Client: The target is a bacterial rubredoxin-like domain-containing protein: MWYCRVCGLEYDYSPWGGDERTPDHSICECCGIEFGYEDHTISSTRNYRQQWLSAGSKWFDPKRRPNNWDVSSQLGQVPISYR

The starting antibody Fv, numbered sequentially along each chain, is: VH: EVQLVESGGGLIQPGGSLRLSCAASGLTLEFNFISWVRQAPGKGLEWVSVILDDGSTYYADSVKGRFTISRDNSKNTLYLQMNSLRAEDTAVYYCARLSQGDNSWGQGTLVTVSS VL: DIQMTQSPSSLSASVGDRVTITCQASQDIGRRLNWYQQKPGKAPKLLIYDASRLHTGVPSRFSGSGSGTDFTFTISSLQPEDIATYYCQQSYGLRRTFGQGTRLEIK

Structure prediction before any mutation:
């Protein structure tokens, strides 16, 4: 399983490819990051996360939000190096 | 609120040089990929250049070797240095965050290259 | 660079008509295709991303479809405020090239 560097949303494929260096430029359904754009560096990833949390951690596509969704639990899935 | 404001456009003769600025507020240019996009009067949009958060730069073939994109993080300002200007460089120049998740554009600055 | 070719270059339609614009990429770009609306004197506005997904606040009469090299943008029932030029843009990488545009006018 793979996880969004910003918000920890789980994916069944790697948005950054098998080498973690070839992003597909799709949009995370939760935080709205474009894979390969603002999540390119640790510093930019953390900056985007702070802005997203400060804005209320709203889903980019609200129709995709699971019932009983908990932002704190999902953030626990963020890869250690991108925290 | 994100705002991108271009400045520095004007009238210049062919072969001349001009530097455009894009002042940003509501986002930090250091952490974002920001592009220049231009539009000749009555024509379509043309992607020109991008600078990445790590400082890497990319250019359209039409401007490569003549234009230089750069950024001053302390001023949160993006620049486009345009050298060896040609009549076909006449356009409104926009700075833009072209991310699909958070898409933002300035209002543009007009560059006219004419004798 | 990836070349983006739009058709038609201009069109006129009546209010209530279904409008269709196509875009063809010079290589397979998957679903990495955006559609923009630009009204005179204004900066472009992103309407559709990832070929078919509506951006926040965009009316449901706008839609997109396609993958690979062939893409379609549709306005299901044209409104007077839809007078604009429409652009496709590939987002396959960071060199985000545009189609040449389609000018849409009301009859």
């Amino acid at each position: 399983m793979w996880y969004c560097r910003v918000c920890g949303l789980e994916y069944d494929y790697s948005p950054w490819g098998g080498d973690e260096r070839t992003p597909d430029h799709s949009i995370c359904e939760c935080c709205g990051i474009e894979f390969g754009y603002e999540d390119h560096t640790i510093s930019s990833t953390r900056n985007y996360r702070q802005q997203w949390l400060s804005a209320g951690s709203k889903w980019f596509d609200p129709k995709r939000r699971p019932n009983n969704w908990d932002v704190s639990s999902q953030l626990g899935q963020v890869p250690i190096s991108y925290r | 609120e994100v705002q991108l404001v271009e400045s520095g456009g004007g009238l210049i003769q062919p072969g001349g040089s001009l530097r455009l600025s894009c002042a940003a507020s509501g986002l930090t240019l250091e952490f974002n990929f920001i592009s220049w996009v231009r539009q000749a009067p009555g024509k379509g949009l043309e992607w020109v250049s991008v600078i990445l958060d790590d400082g890497s730069t990319y250019y359209a073939d039409s401007v490569k070797g003549r234009f230089t994109i750069s950024r001053d993080n302390s001023k949160n300002t993006l620049y486009l240095q345009m050298n060896s200007l040609r009549a076909e460089d006449t356009a409104v120049y926009y700075c833009a965050r072209l991310s699909q998740g958070d898409n933002s554009w300035g209002q543009g600055t007009l560059v006219t290259v004419s004798s | 660079d990836i070349q983006m070719t739009q058709s038609p270059s201009s069109l006129s339609a009546s209010v209530g008509d279904r409008v269709t614009i196509t875009c063809q990429a010079s290589q397979d770009i998957g679903r990495r295709l955006n559609w923009y609306q630009q009204k005179p004197g204004k900066a472009p506005k992103l309407l559709i991303y990832d070929a078919s997904r509506l951006h926040t606040g965009v009316p449901s009469r706008f839609s997109g479809s396609g993958s690979g090299t062939d893409f379609t943008f549709t306005i299901s029932s044209l409104q007077p405020e839809d007078i604009a030029t429409y652009y496709c843009q590939q987002s396959y990488g960071l060199r985000r090239t545009f189609g040449q545009g389609t000018r849409l006018e009301i009859k």

Consultant: Every structure and binding verdict here comes from computation rather than experiment.

Client: With the start as our reference, does heavy F31N/light R96V hold the target more firmly?

Consultant: No, far less firmly, by prediction. In the reference, heavy F31 rests on the target's helical S43, S44 and N47, while light R96 hydrogen-bonds to target H25, pairs with E34 and touches Y37. This candidate has no reliable pose, and neither swap can be singled out.

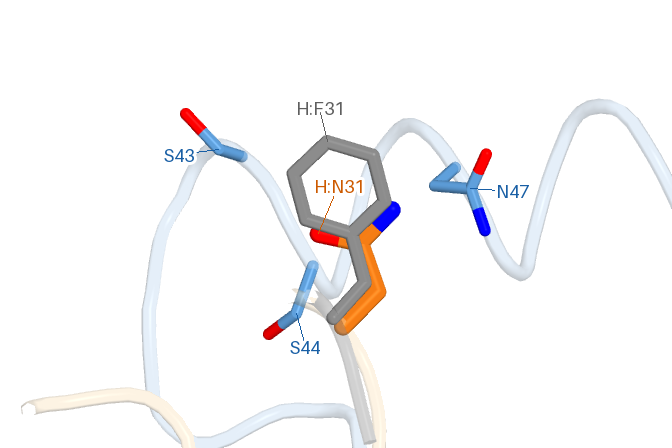
Heavy F31N overlaid on the starting pose near target S43, S44 and N47, with old side chain gray, new orange and target blue. Each close-up shows one of several predicted models, with close polar atoms joined by dashes; the description keeps to bonds found in a majority of the models.

Client: Say whether light R32K raises binding.

Consultant: It doesn't; predicted binding falls sharply. Light R32 hydrogen-bonds to the target's D24 backbone and lies against H25 and S26. Lysine keeps the charge, but the candidate cannot be placed confidently, so contacts don't explain the drop.

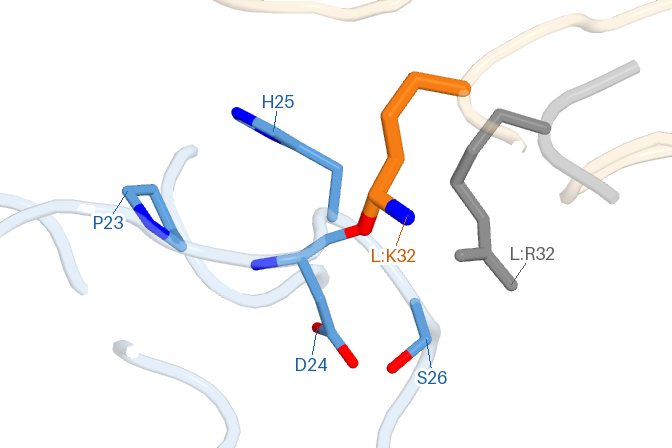
Light R32K beside target D24, H25 and S26.

Client: Relative to the reference, is heavy F33P/light Y92S/light L94Y tighter or looser?

Consultant: Much tighter as modelled, and it becomes the reference. Light Y94 keeps target H25, leaves Y37 and reaches H40, adding a hydrogen bond that leucine's side chain cannot make. Heavy P33 sits against target Y37 and E38, where phenylalanine met Y37 and H40. Light 92 only grazes target H25 either way. The new tyrosine plausibly helps, but no swap is isolated.

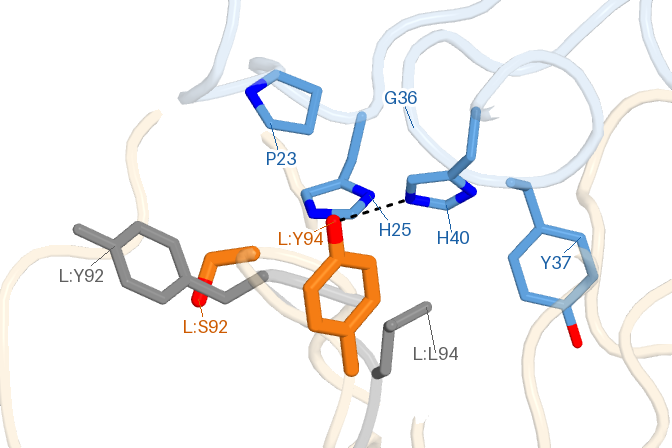
Light L94Y/Y92S with target H25, Y37 and H40.

Client: My colleague thinks heavy F31N/light R32Q/light R96N binds more poorly than the reference. Is that true?

Consultant: Yes, the prediction agrees. Heavy N31 gains hydrogen bonds to target S43 and the S44 backbone, but light Q32 only brushes the target, and light N96 loses arginine's hold on target H25, E34 and Y37. Those losses, including a salt bridge, may outweigh the gain.

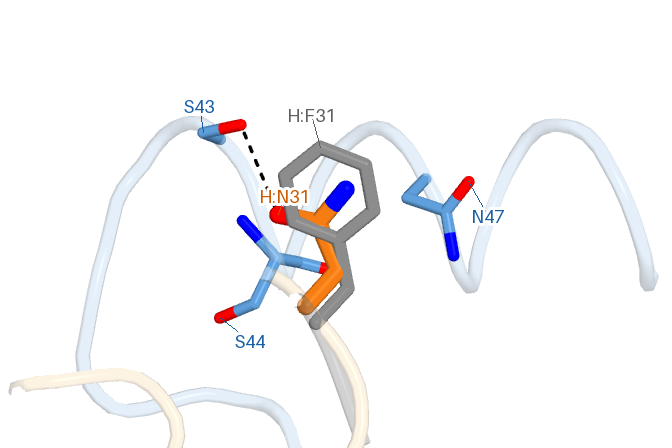
Heavy F31N beside target S43, S44 and N47.

Client: What happens if we go with heavy F31I/light Y49K?

Consultant: Nothing really; computed binding is roughly unchanged, and the reference stays. Heavy I31 covers the same helical patch as phenylalanine, suggesting a ring is optional there. Light K49 keeps target F60 but loses I27, while light D50 picks up both, perhaps compensating.

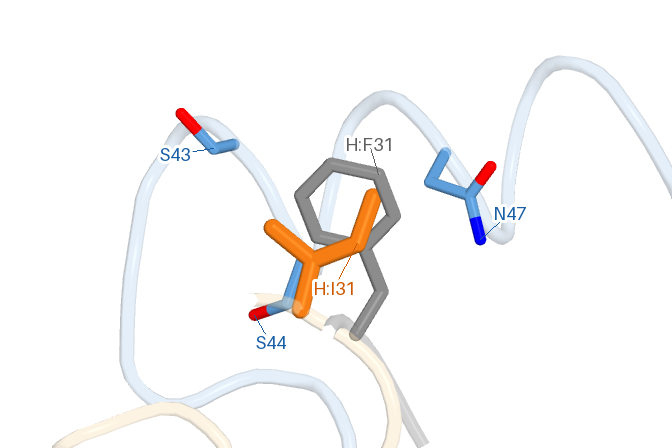
Heavy F31I beside target S43, S44 and N47.

Client: I'm curious whether light R32F/Y49M leaves the target bound more firmly.

Consultant: No, less firmly in the model. Light F32 lies against target D24, H25 and S26 but cannot donate arginine's hydrogen bond. Light M49 retains target F60 and loses I27. Either swap could be responsible.

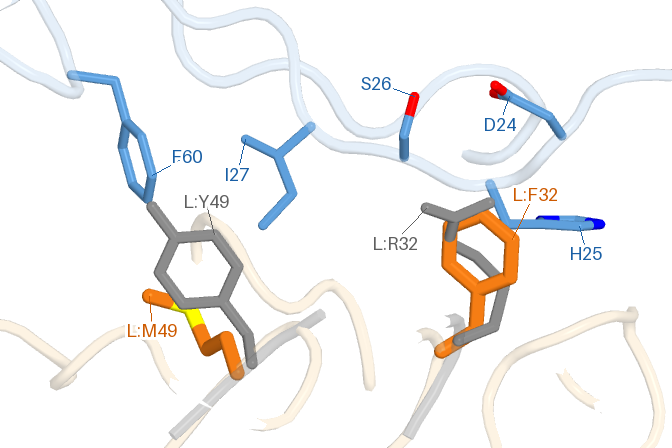
Light R32F/Y49M with target D24, H25, S26, I27 and F60.

Client: Tell me whether heavy G101I raises binding.

Consultant: It does, by prediction, and this is the new reference. Glycine scarcely reaches target I27 and F60, whereas isoleucine nestles against both, probably burying hydrophobic surface. Nearby, heavy S99 gains a backbone hydrogen bond to target Y37, and heavy Q100 a hydrogen bond to target E34.

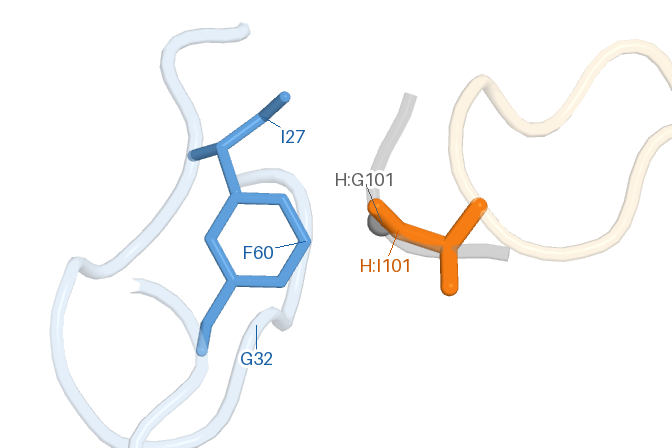
Heavy G101I with target I27, G32 and F60.

Client: Is heavy P33I/D54T a tighter or looser binder than that?

Consultant: Looser, as computed. Heavy I33 keeps proline's contacts with target Y37 and adds E38, while heavy T54 touches target H40 as aspartate does. The contacts don't explain the decline.

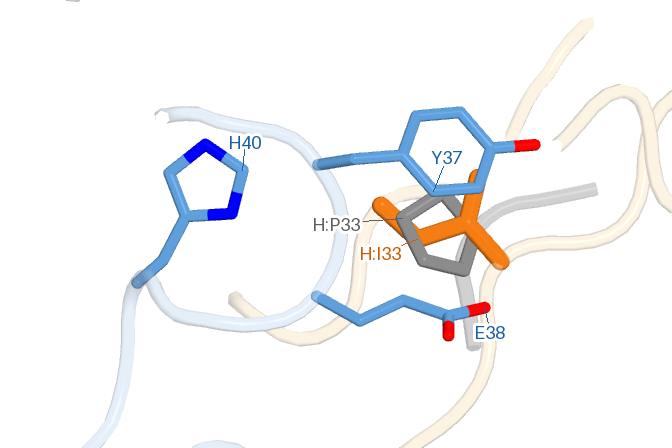
Heavy P33I with target Y37, E38 and H40.

Client: Does heavy S99K bind more poorly, as my colleague suspects?

Consultant: No, predicted binding is comparable, so serine stays. Lysine preserves the contacts with target Y37 and adds a salt bridge to E38. The cost of stripping water from those charges may cancel the benefit.

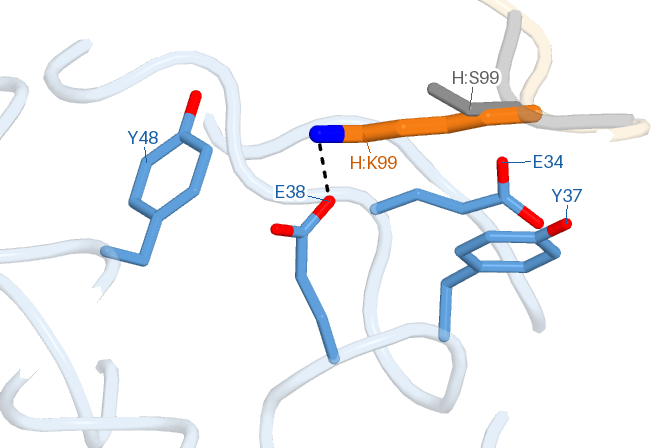
Heavy S99K with target Y37 and E38.

Client: What happens to binding with heavy I101V/D102R?

Consultant: It is predicted to improve, and both swaps enter the reference. Heavy V101 still meets target I27 and F60. Heavy D102 has no lasting contact, but arginine pairs with target E38, lies against Y48, and hydrogen-bonds to Y48 and the G32 backbone. A long, positive side chain seems suited to this acidic spot, though its effect isn't separated from valine's.

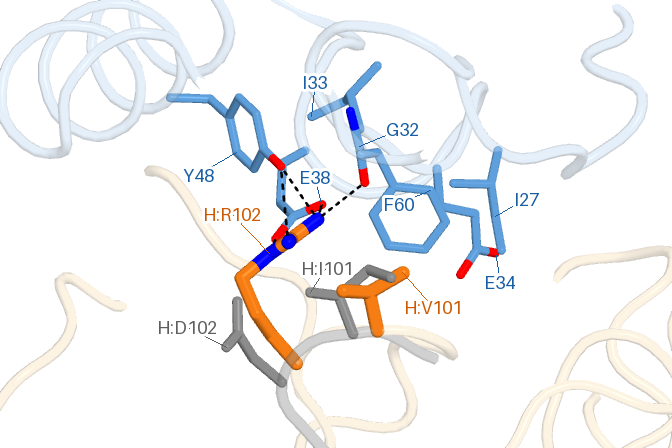
Heavy I101V/D102R with target I27, G32, E38, Y48 and F60.

Client: Would heavy L52G leave the target more firmly bound?

Consultant: No, the expected hold is weaker. Leucine leans on target H40, and glycine has no side chain to replace it. Light Y94 also slips off target P23 and H25, so leucine may support packing across both antibody chains.

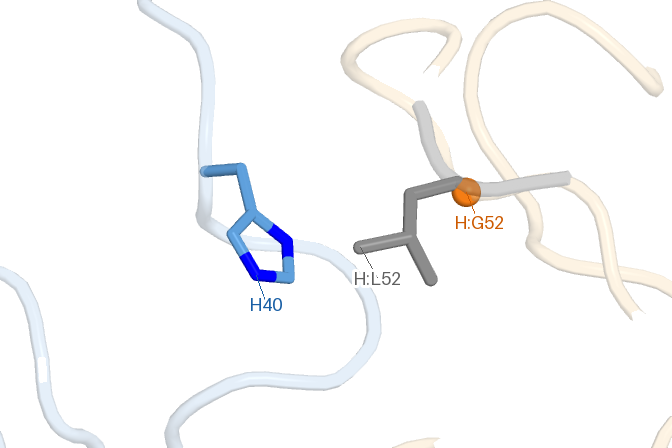
Heavy L52G beside target H40.

Client: Say whether light R32T raises binding.

Consultant: It doesn't; modelled binding is flat, and arginine stays. Threonine keeps target H25 but gives up S26 and the bond to D24's backbone. That bond appears dispensable in this reference, so its loss is a doubtful explanation for the earlier results at light 32.

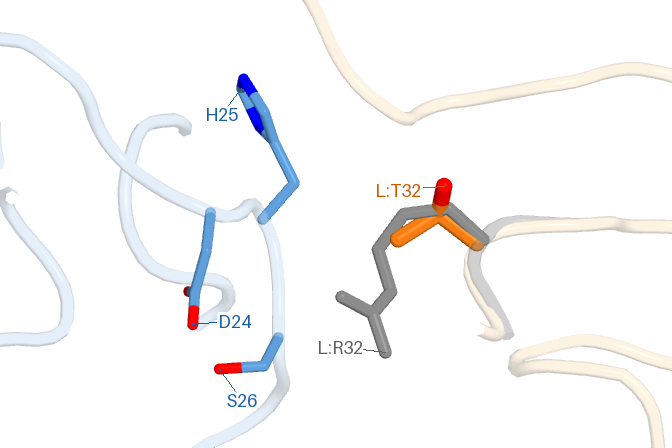
Light R32T beside target D24, H25 and S26.

Client: Against the reference, is heavy F31L/D53Y/D54N tighter or looser?

Consultant: Far looser, by prediction. Heavy D53 hydrogen-bonds to target H40 and S44, whereas the bulkier tyrosine merely rests on H40 and T41. Heavy L31 loses target S43, heavy N54 hardly reaches target H40, and heavy P33 and L98 lose their backbone bonds to target Y37. Disruption of this polar network is a likely cause, but the swaps aren't separated.

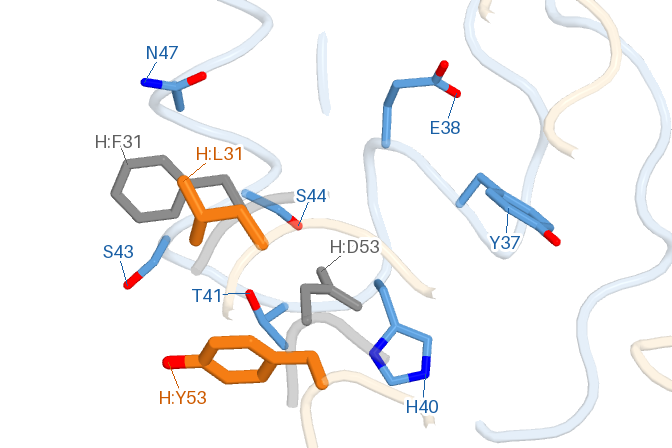
Heavy D53Y/F31L with target H40, T41, S43, S44 and N47.

Client: My colleague expects heavy F31N alone to bind more poorly. Do you agree?

Consultant: No, computed binding is comparable, and the reference stands. Asparagine still touches target S44 and N47 and adds hydrogen bonds to S43 and the S44 backbone, which suits a polar helix surface. This points toward the light-chain swaps in the earlier F31N candidates, both of which replace light R96, although their backgrounds differ.

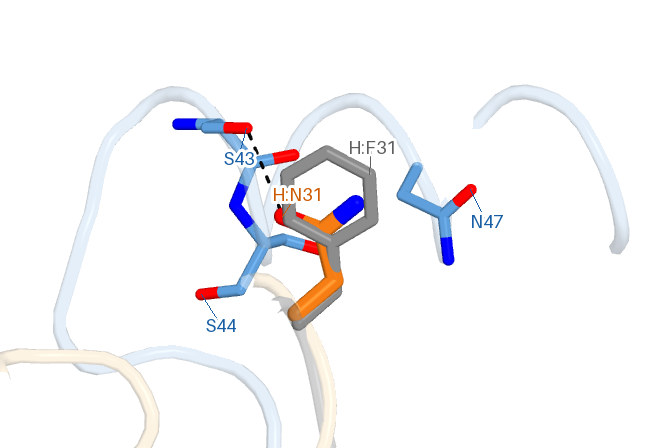
Heavy F31N with target S43, S44 and N47.

Client: And what happens with heavy Q100R?

Consultant: Predicted binding gets weaker. Arginine trades glutamine's hydrogen bonds to target E34 for a salt bridge. Meanwhile heavy R97 loses its bridge to target E38, heavy V101 leaves target I27, and heavy R102 loses its bond to target G32. Another large cation may unsettle the loop.

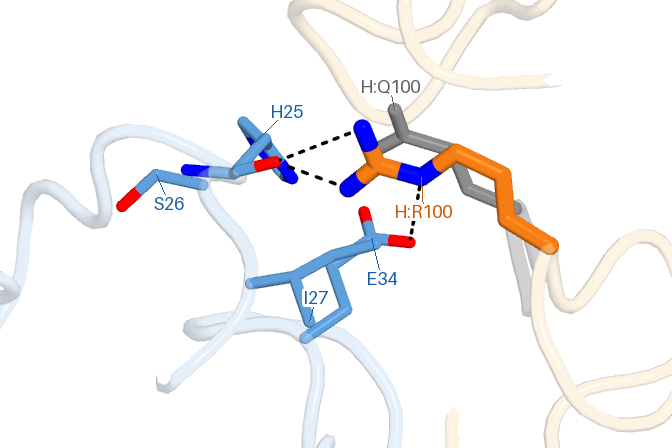
Heavy Q100R with target H25, I27 and E34.

Client: Which candidate ranks highest overall?

Consultant: The one carrying heavy F33P/G101V/D102R and light Y92S/L94Y, predicted to bind far better than the start: VH: EVQLVESGGGLIQPGGSLRLSCAASGLTLEFNPISWVRQAPGKGLEWVSVILDDGSTYYADSVKGRFTISRDNSKNTLYLQMNSLRAEDTAVYYCARLSQVRNSWGQGTLVTVSS VL: DIQMTQSPSSLSASVGDRVTITCQASQDIGRRLNWYQQKPGKAPKLLIYDASRLHTGVPSRFSGSGSGTDFTFTISSLQPEDIATYYCQQSSGYRRTFGQGTRLEIK

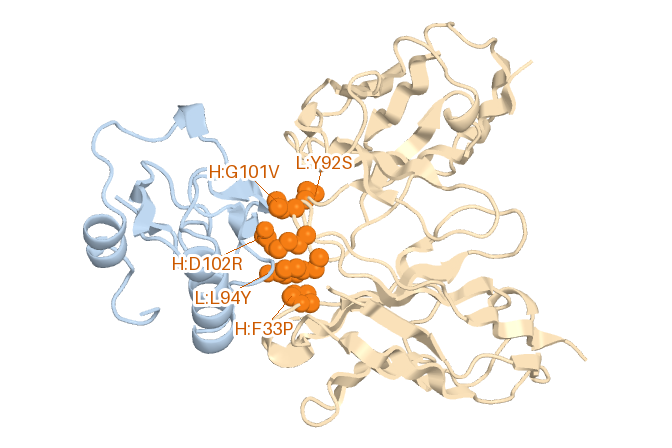
The whole final complex, with the target pale blue, the binder pale orange and side chains that differ from the start as orange spheres.

Client: So what does this target want from a binder?

Consultant: The predictions favor arginines at light 96 and heavy 97 and 102, facing target E34 and E38, with neutral glutamine at heavy 100. They favor a branched hydrophobic residue at heavy 101 against target I27 and F60. Around target H40, the preferred set is heavy L52 for packing, with heavy D53 and light Y94 for hydrogen bonds, while heavy P33, L98 and S99 hold target Y37 through backbone bonds. Several of these preferences rest on combined swaps.

Heavy 31 tolerates aromatic, aliphatic or polar side chains. Light 32 is less predictable, accepting threonine in one background but not lysine in another. The models argue against glycine at heavy 52, arginine at heavy 100 and, less directly, bulk at heavy 53 or losing light R96. An extra salt bridge alone does not guarantee better predicted binding.